Mutating an antibody Fv against a helix-turn-helix protein

The target was a DNA-binding helix-turn-helix protein from the Terrabacteria group, possibly a single domain of a longer chain.

Target sequence: MNKEEWYMKLGNSLFQARRKSGLSQEAVAEKLGVSRQTVSKWETDETVPDICQSKKMAVFYNMTLDDLIDFDLEQNKIQEIIEKRMNLWKKN

Starting Fv: VH: EVQLVQSGAEVKKPGASVKVSCEASGYTLTDYDINWVRQATGQGPEWMGWMDPEYDLAGYAQKFQGRVTLTGDTSISTAYMELSSLRSEDTAVYYCARGPDPESRSGDTGLDLWGRGTLVTVSS VL: DIVMTQSPSILSASVGDRVTITCRASQTVSSLLAWYQQKPAEAPKLLIYKASNLESGVPSRFSGSGSGTEFTLTISSLQPDDFGIYYCQQYFESPYNFGQGTKVEIK

Structure prediction before any mutation:
Amino acid sequence: MNKEEWYMKLGNSLFQARRKSGLSQEAVAEKLGVSRQTVSKWETDETVPDICQSKKMAVFYNMTLDDLIDFDLEQNKIQEIIEKRMNLWKKN
Amino acid sequence: EVQLVQSGAEVKKPGASVKVSCEASGYTLTDYDINWVRQATGQGPEWMGWMDPEYDLAGYAQKFQGRVTLTGDTSISTAYMELSSLRSEDTAVYYCARGPDPESRSGDTGLDLWGRGTLVTVSS
Amino acid sequence: DIVMTQSPSILSASVGDRVTITCRASQTVSSLLAWYQQKPAEAPKLLIYKASNLESGVPSRFSGSGSGTEFTLTISSLQPDDFGIYYCQQYFESPYNFGQGTKVEIK
Repeated sequence: MNKEEWYMKLGNSLFQARRKSGLSQEAVAEKLGVSRQTVSKWETDETVPDICQSKKMAVFYNMTLDDLIDFDLEQNKIQEIIEKRMNLWKKN
Repeated sequence: EVQLVQSGAEVKKPGASVKVSCEASGYTLTDYDINWVRQATGQGPEWMGWMDPEYDLAGYAQKFQGRVTLTGDTSISTAYMELSSLRSEDTAVYYCARGPDPESRSGDTGLDLWGRGTLVTVSS
Repeated sequence: DIVMTQSPSILSASVGDRVTITCRASQTVSSLLAWYQQKPAEAPKLLIYKASNLESGVPSRFSGSGSGTEFTLTISSLQPDDFGIYYCQQYFESPYNFGQGTKVEIK
């Protein structure tokens, strides 16, 4: 998995986990004391939340930090198996 | 023409299940969420849940958790709502409605496209 | 759960009247509020999203305002086509509840 692909998965993981929690970007922003634009930038991979912000989101979404970061990977693992059947292994 | 086409009316007995279909026509199903909203005669709408057909992810109102399942089949551009353990109180019109574009964070919109509704009648 | 309360429940008005409907949330919903119109035997139709943005194809006589916990829908000059039931809905936090409705009918 290249660097750009990993980035896309992080932002999308944050987005999908938030959607599952039922919280709007505004609701998460309010809980964290940041702007909605800040949350939006995290979910589009323009910026990265710090570890404290990430842990708080994991708590709000009722999951572990590891599950939050990898949320998109868990949702897409069947598709990855079909498409990539041992052909495109990447470090990390 | 952009539309959501729902399956026809259903009559069910208490304890049965119903599965309502919602076919997206004129747009790509995976570009938007599908929300499900029901409305009993003389009552306001009641939000049931949402489903993201691209990622096969759904969220439910707590009231329906455990009885409702929201799914999609992107190969036929169709979303489904299945409600189990039906009671007479479940008699209502069930709507599918297109939700906000999940990829657009800056353009949150309400439910901008609605199906015509599917009447589900639960009676002995 | 966030409770949405509309007022009035029933509003009698004449063609040409200025009509104002209010929607109150039990806690802040920021600006994440939509307004819908429903005519008899029809699905709801989106009028306003994000409190104040007019949906494409909706007449400019409709407008929305407010944020936080208090919102209004205004029809500047009521037309025959505008009689029906109006609902607000919040999408700040699940469950995305609707108000109980405001029926606008002929005086």

The starting site centered on the target helix bearing F15, Q16, R19 and K20, the following loop from G22 to S24, and E26 and A27 in the next helix. VH faced mainly the first helix, and VL the rest. Binder residues are labeled VH or VL and numbered sequentially along each chain, not by an antibody scheme; unlabeled residues are the target's. Every structure and binding outcome here was computed, and none was measured.

Step 1. VH D52E/VL F92L underperformed the starting design by a wide margin in silico. VH D52 had formed a salt bridge with R19, while VL F92 had packed against E26 and A27 and hydrogen-bonded to S24 through its backbone. The variant could not be placed reliably on the target, so neither mutation could be singled out. The start remained the running best.

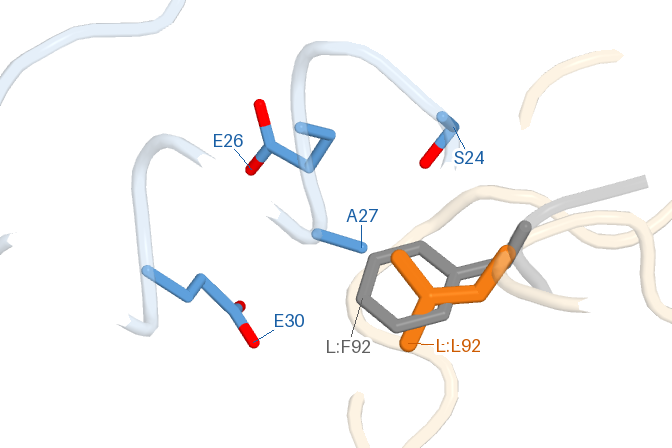
VL F92L near S24, E26, A27 and E30, with the old side chain gray, the new one orange and target residues blue. Here and below, any dashes link polar atoms that lie close in one sampled model; a bond that most other predictions lack is treated as absent in the text.

Step 2. VL S94R, tried alone, badly underperformed the running best in silico. The serine had lain against G22, joined to it by a backbone-to-backbone hydrogen bond, and the variant had no dependable binding pose. Such a close approach of main chains probably left little room for arginine.

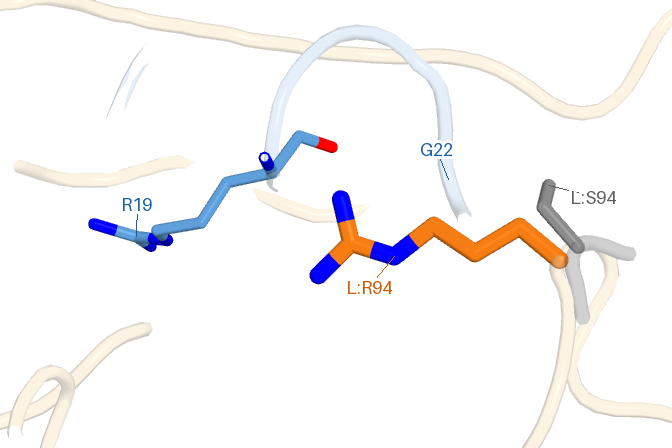
VL S94R laid onto the earlier design's pose, with R19 and G22.

Step 3. With VH Y55H/R105Y, the design underperformed in silico. VH H55 packed on F15, where the tyrosine had only grazed N12 and Q16. VH Y105 rested on Q25, giving up the arginine's packing on F15 and its hydrogen bond to the E43 backbone. VH D52 also stopped packing on R19, and VH A58 lost a backbone hydrogen bond to K20. The new packing apparently did not repay these losses.

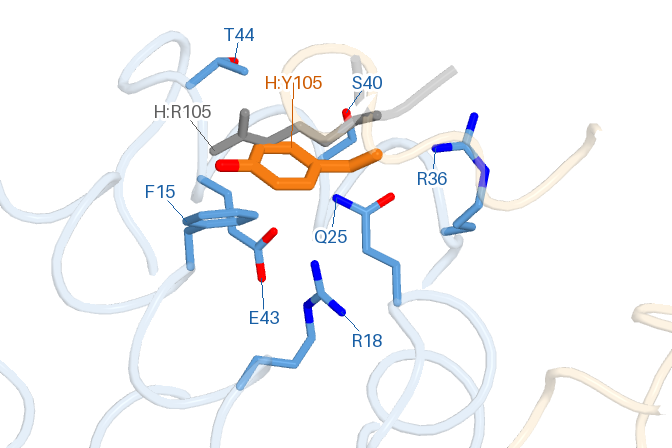
VH R105Y among F15, R18, Q25, R36 and E43.

Step 4. The single mutation VH D33S underperformed severely in silico. The aspartate, in CDR-H1, had formed a salt bridge with R19, and without it no convincing complex emerged. Serine is shorter and uncharged, which suggested that R19 needed a negative partner at this position.

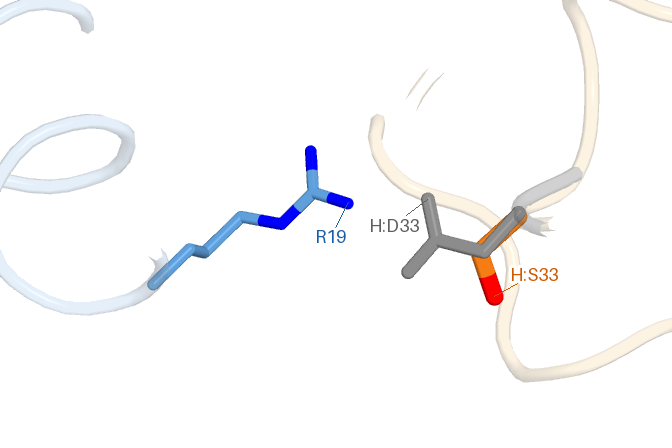
VH D33S laid onto the earlier design's pose, with R19.

Step 5. VL K50R performed about level with the running best in silico. The CDR-L2 lysine had scarcely reached E26, whereas arginine formed a salt bridge with it but also came close to the positive R36. Attraction and repulsion may have canceled. The mutation was not kept.

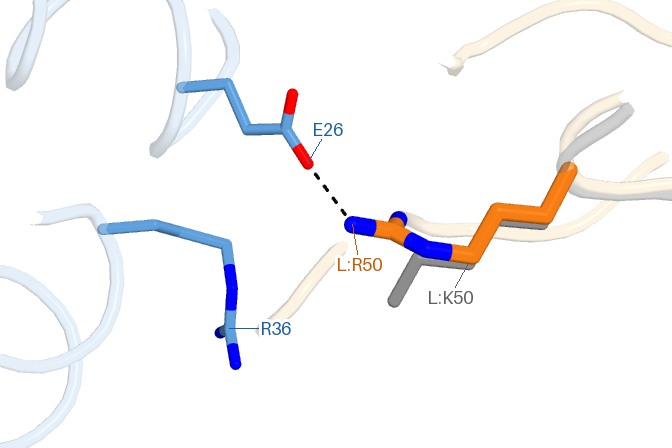
VL K50R with E26 and R36.

Step 6. VH L57I/VL E93D fell far short, underperforming the running best in silico. VH L57 had packed on Q16 and VL E93 on L23, but the variant's placement was too uncertain to read new contacts. Isoleucine branches nearer the backbone and aspartate has a shorter reach, so either might have spoiled a close fit despite the similar chemistry.

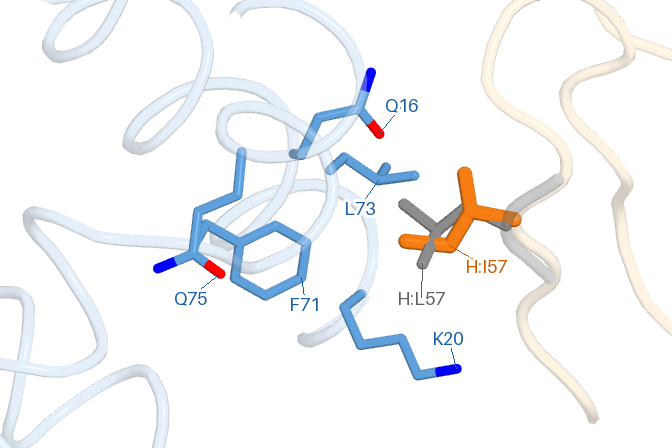
VH L57I near Q16, K20, F71 and Q75.

Step 7. In silico, VH Y55W/R105I underperformed. The pose shifted, with VH W55 packing on F15 and L73 and its backbone bonding to K77. VH I105 only brushed R36, leaving the arginine's F15 and E43 contacts behind. Other VH residues found new contacts, but the backbone hydrogen bonds from VH A58 to K20 and VL F92 to S24 were lost, possibly the greater cost.

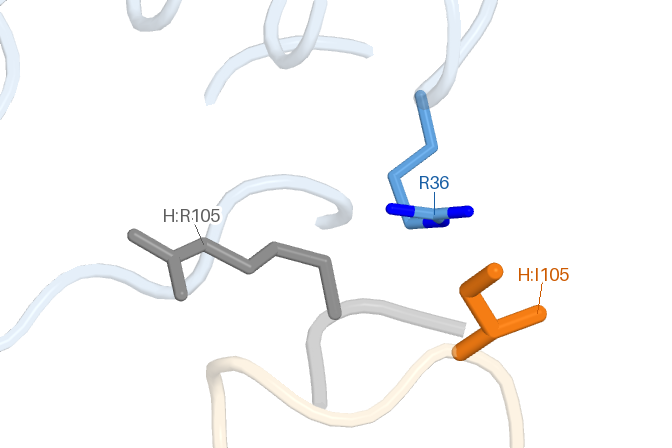
VH R105I with R36, the old binder laid onto the new pose.

Step 8. VH P102T outperformed the starting design in silico and became the running best. The CDR-H3 proline had made only glancing contact with F15 and R19, and threonine made no lasting contact with the target, so the contacts did not explain the gain. Releasing proline's backbone constraint may have let the loop settle differently.

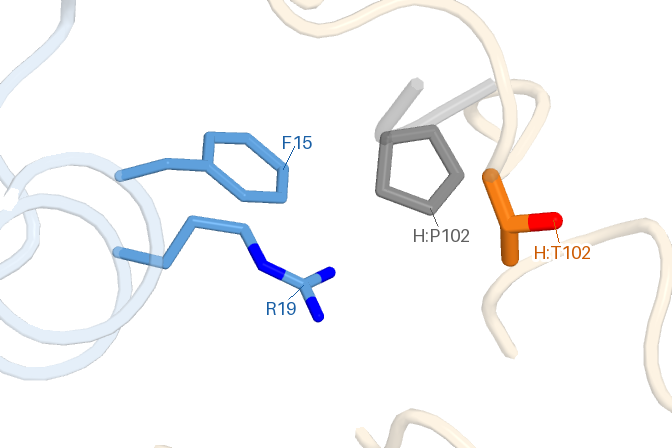
VH P102T near F15 and R19.

Step 9. VL L32S/Y96R underperformed the new running best heavily in silico. VL L32 had packed on E26, but serine only skimmed S24 and E26. VL Y96 had hydrogen-bonded to the G22 backbone, while arginine found no steady partner. VL S30 gained a hydrogen bond to E26 and VL F92 packed on E30, though VL K50 drew near the like-charged R36. Weakening the hold on both G22 and E26 was a plausible cause.

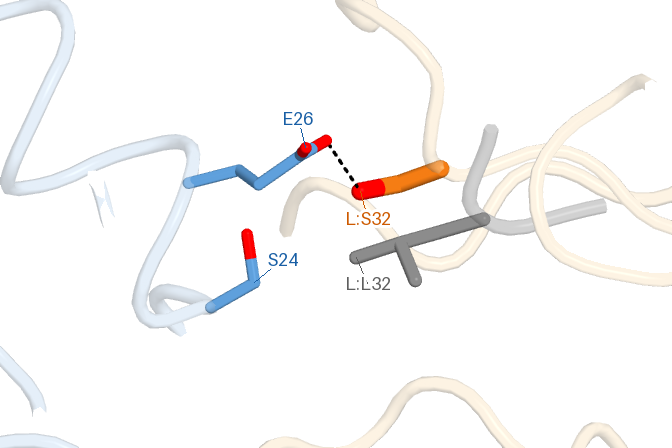
VL L32S beside S24 and E26.

Step 10. For VL S30Y/S94L, the result in silico was a large underperformance. VL Y30 packed on E30, where serine had met E26. VL L94 still touched G22 but lacked the backbone hydrogen bond. The pose moved, adding some packing while breaking hydrogen bonds to N12, K20 and S24. This was consistent with crowding at VL 94, as in step 2, although the tyrosine may have contributed.

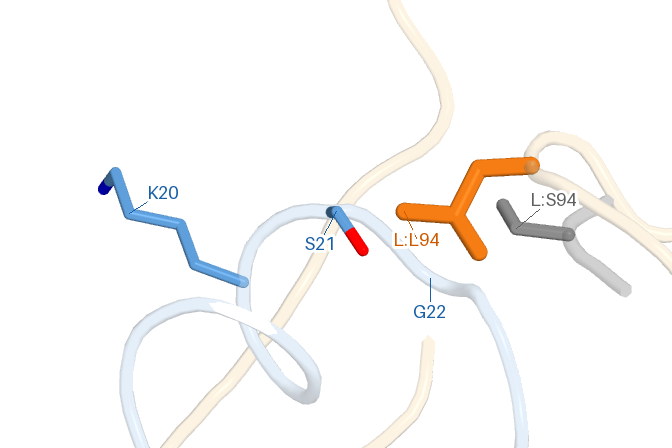
VL S94L beside K20, S21 and G22.

Step 11. VH S106K underperformed in silico. Serine and lysine alike lay at the fringe of Q25 and R36, and VH D108 was no longer close to the like-charged E26, so the contacts gave no clear reason. An extra positive charge near R36 may have been unwelcome.

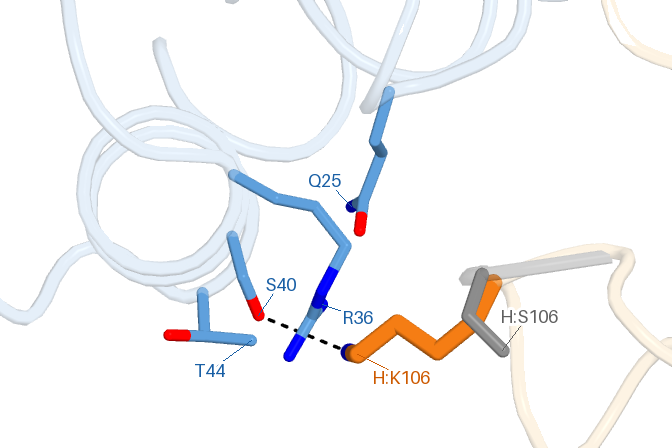
VH S106K near Q25, R36, S40 and T44.

Step 12. The CDR-H2 pair VH D56N/L57E also underperformed in silico. VH N56 lost the aspartate's faint contact with Q79 and I82. VH E57 kept the packing on Q16 and added a salt bridge with K20, and VH W50 gained contacts with R19 and K20. However, VH D52 exchanged its R19 salt bridge for a hydrogen bond to Q16, and VH A58 lost its bond to K20. The new ion pair seemed to come at its neighbors' expense.

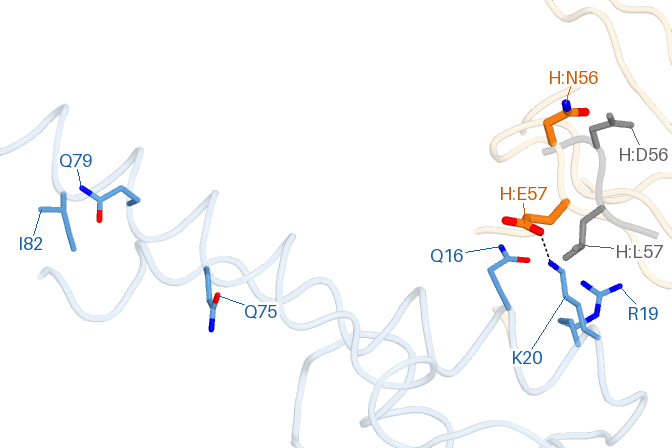
VH D56N/L57E with Q16, R19, K20, Q79 and I82.

Step 13. VL L32S/S94R sharply underperformed the running best in silico. No trustworthy pose remained to replace the packing of VL L32 on E26 or the backbone pairing of VL S94 with G22. VL S94R had been enough to do this in step 2, so little could be learned about VL L32S.

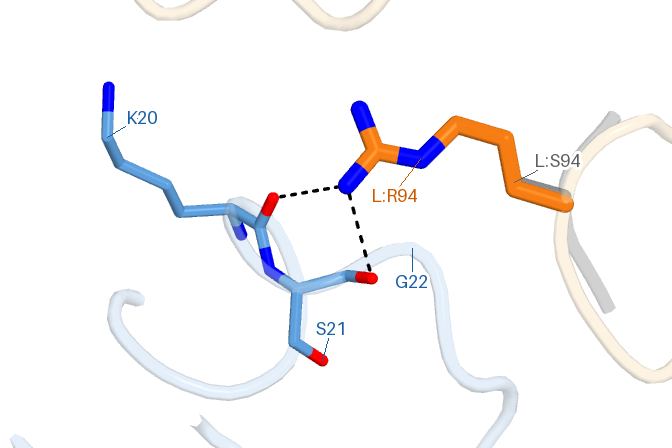
VL S94R near K20, S21 and G22.

Step 14. VH D52L/VL L32R outperformed the running best in silico and replaced it. VL R32 retained the packing on E26, extended it to S24 and added a salt bridge with E26. VH L52 gave up the R19 salt bridge but packed on both R19 and F15, a reasonable match for leucine given the arginine's aliphatic stem and the phenyl ring. VH W50, Y55 and R105 gained contacts with K20, F15 and G11, respectively. Either mutation could have driven the gain, but the VH D52 salt bridge was evidently dispensable in this combination.

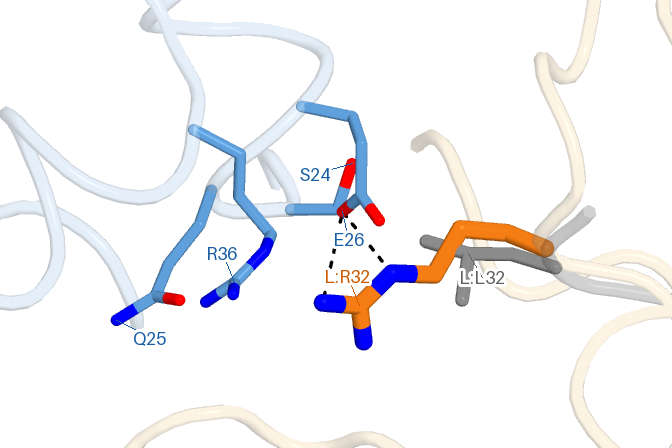
VL L32R with S24, Q25, E26 and R36.

Step 15. When VH R105M/VL Y91Q was tried, it underperformed in silico. By then VH R105 was hydrogen-bonding to N12 and the backbones of G11 and E43. Methionine preserved the packing on F15 and E43 and a backbone bond to R18, but could not supply those side-chain hydrogen bonds. VL 91 made only marginal contact with S24 before and after, so the missing guanidinium group was the likelier cause.

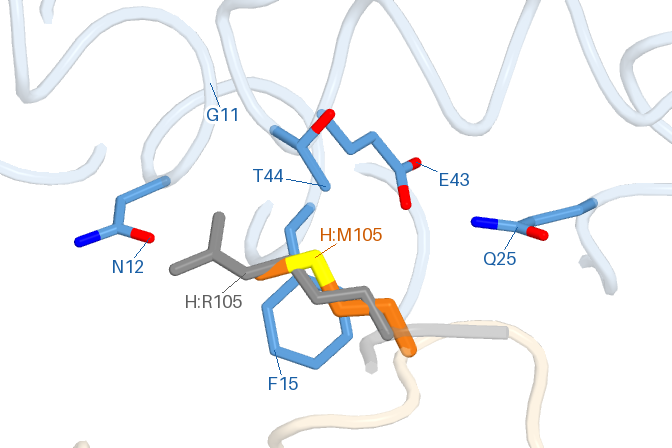
VH R105M among G11, N12, F15, Q25 and E43.

Step 16. VH Y55R/D56Y outperformed the running best in silico and was carried forward. VH Y55 had packed on F15 and Q16; arginine instead formed a salt bridge with D72 and hydrogen bonds to Q16, N76, Q79 and the D72 backbone. VH D56 had touched Q75 and Q79, whereas tyrosine lay across Q79, I82, E83 and M86. VH E54 and L57 added contacts, while a few elsewhere were lost. The pair appeared to suit the target's C-terminal helix, with hydrogen-bond donors at its polar start and a ring on its more hydrophobic stretch, though their shares could not be separated.

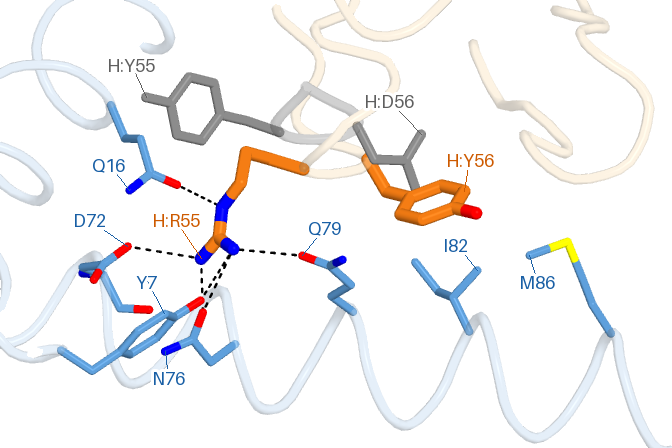
VH Y55R/D56Y with Q16, D72, N76, Q79, I82 and M86.

Step 17. VH R105P/VL F92L underperformed by a long way in silico. VL L92 kept the phenylalanine's contacts with S24, E26 and A27. VH P105 lost the arginine's whole network and merely grazed R36 and S40. VL S30 and K50 also let go of E26, and VH Y56 of E83. Proline, which donates no hydrogen bonds and constrains the loop, was the stronger suspect.

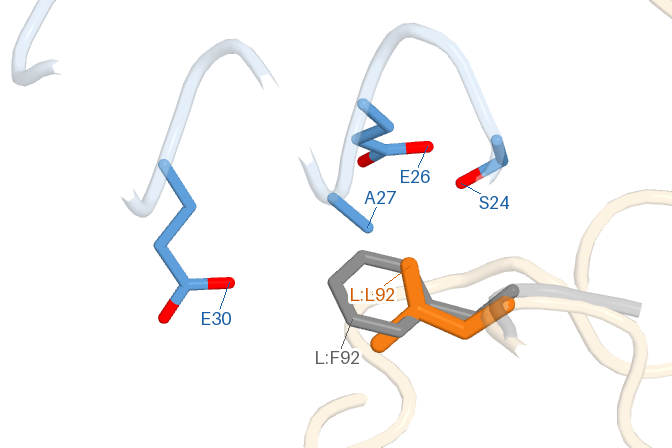
VL F92L with S24, E26, A27 and E30.

Step 18. In silico, VH L52N/Y56D greatly underperformed the running best. VH L52 had packed on F15 and VH Y56 along the C-terminal helix, but neither polar replacement held a stable contact. The pose shifted, and VH E54 and R55 lost hydrogen bonds to Q79, Q16 and D72. Nonpolar packing at one or both positions had probably held CDR-H2 in place.

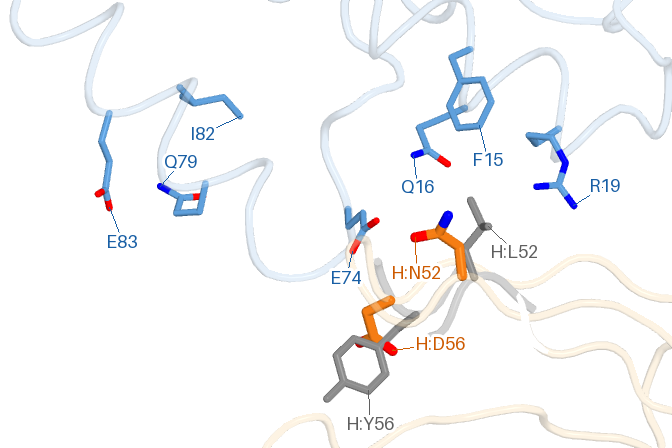
VH L52N/Y56D with F15, Q16, R19, Q79, I82 and E83.

The best design overall came from step 16 and carried VH D52L/Y55R/D56Y/P102T and VL L32R. It far outperformed the start in silico, with a confidently predicted interface.

Final Fv: VH: EVQLVQSGAEVKKPGASVKVSCEASGYTLTDYDINWVRQATGQGPEWMGWMLPERYLAGYAQKFQGRVTLTGDTSISTAYMELSSLRSEDTAVYYCARGPDTESRSGDTGLDLWGRGTLVTVSS VL: DIVMTQSPSILSASVGDRVTITCRASQTVSSRLAWYQQKPAEAPKLLIYKASNLESGVPSRFSGSGSGTEFTLTISSLQPDDFGIYYCQQYFESPYNFGQGTKVEIK

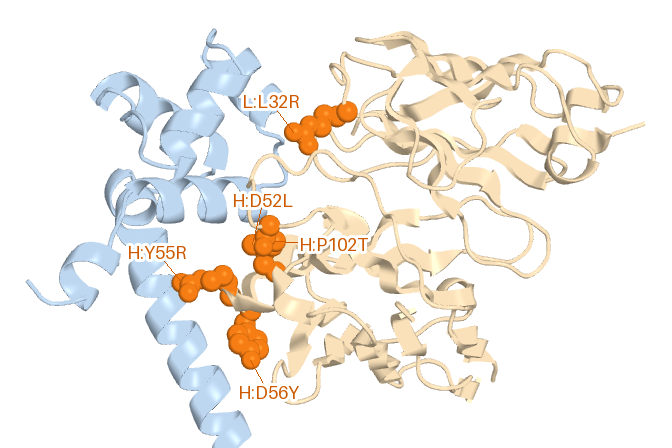
The whole final complex, with the target pale blue, the binder pale orange and side chains that differ from the start as orange spheres.

Against this target, the predictions favored an acidic partner for R19 at VH 33, with tryptophan at VH 50 packing alongside and leucine at VH 52 against F15. They favored arginine at VH 105 for its hydrogen bonds to G11, N12 and E43, and threonine over proline at VH 102. Toward the C-terminal helix, the preferred set was arginine at VH 55 for D72 and nearby amides, tyrosine at VH 56 over I82 and M86, and leucine at VH 57. Framework residues VH D73 and S75 also reached K90 in the final model.

On the VL side, the predictions favored a close fit to the G22 to S24 loop, through a small serine at VL 94, the backbone of VL F92 and a hydrogen bond from VL Y96. E26 was best met by positive side chains, VL R32 and K50.

The clearest things to avoid, each tested alone, were serine at VH 33, arginine at VL 94 and lysine at VH 106. Evidence from paired mutations, and therefore less certain, also argued against replacing VH R105 or L57, shrinking VL 32 to serine, or putting small polar residues at both VH 52 and 56 in the final design. An added salt bridge did not ensure better predicted binding when it came with a nearby like charge or the loss of neighboring bonds.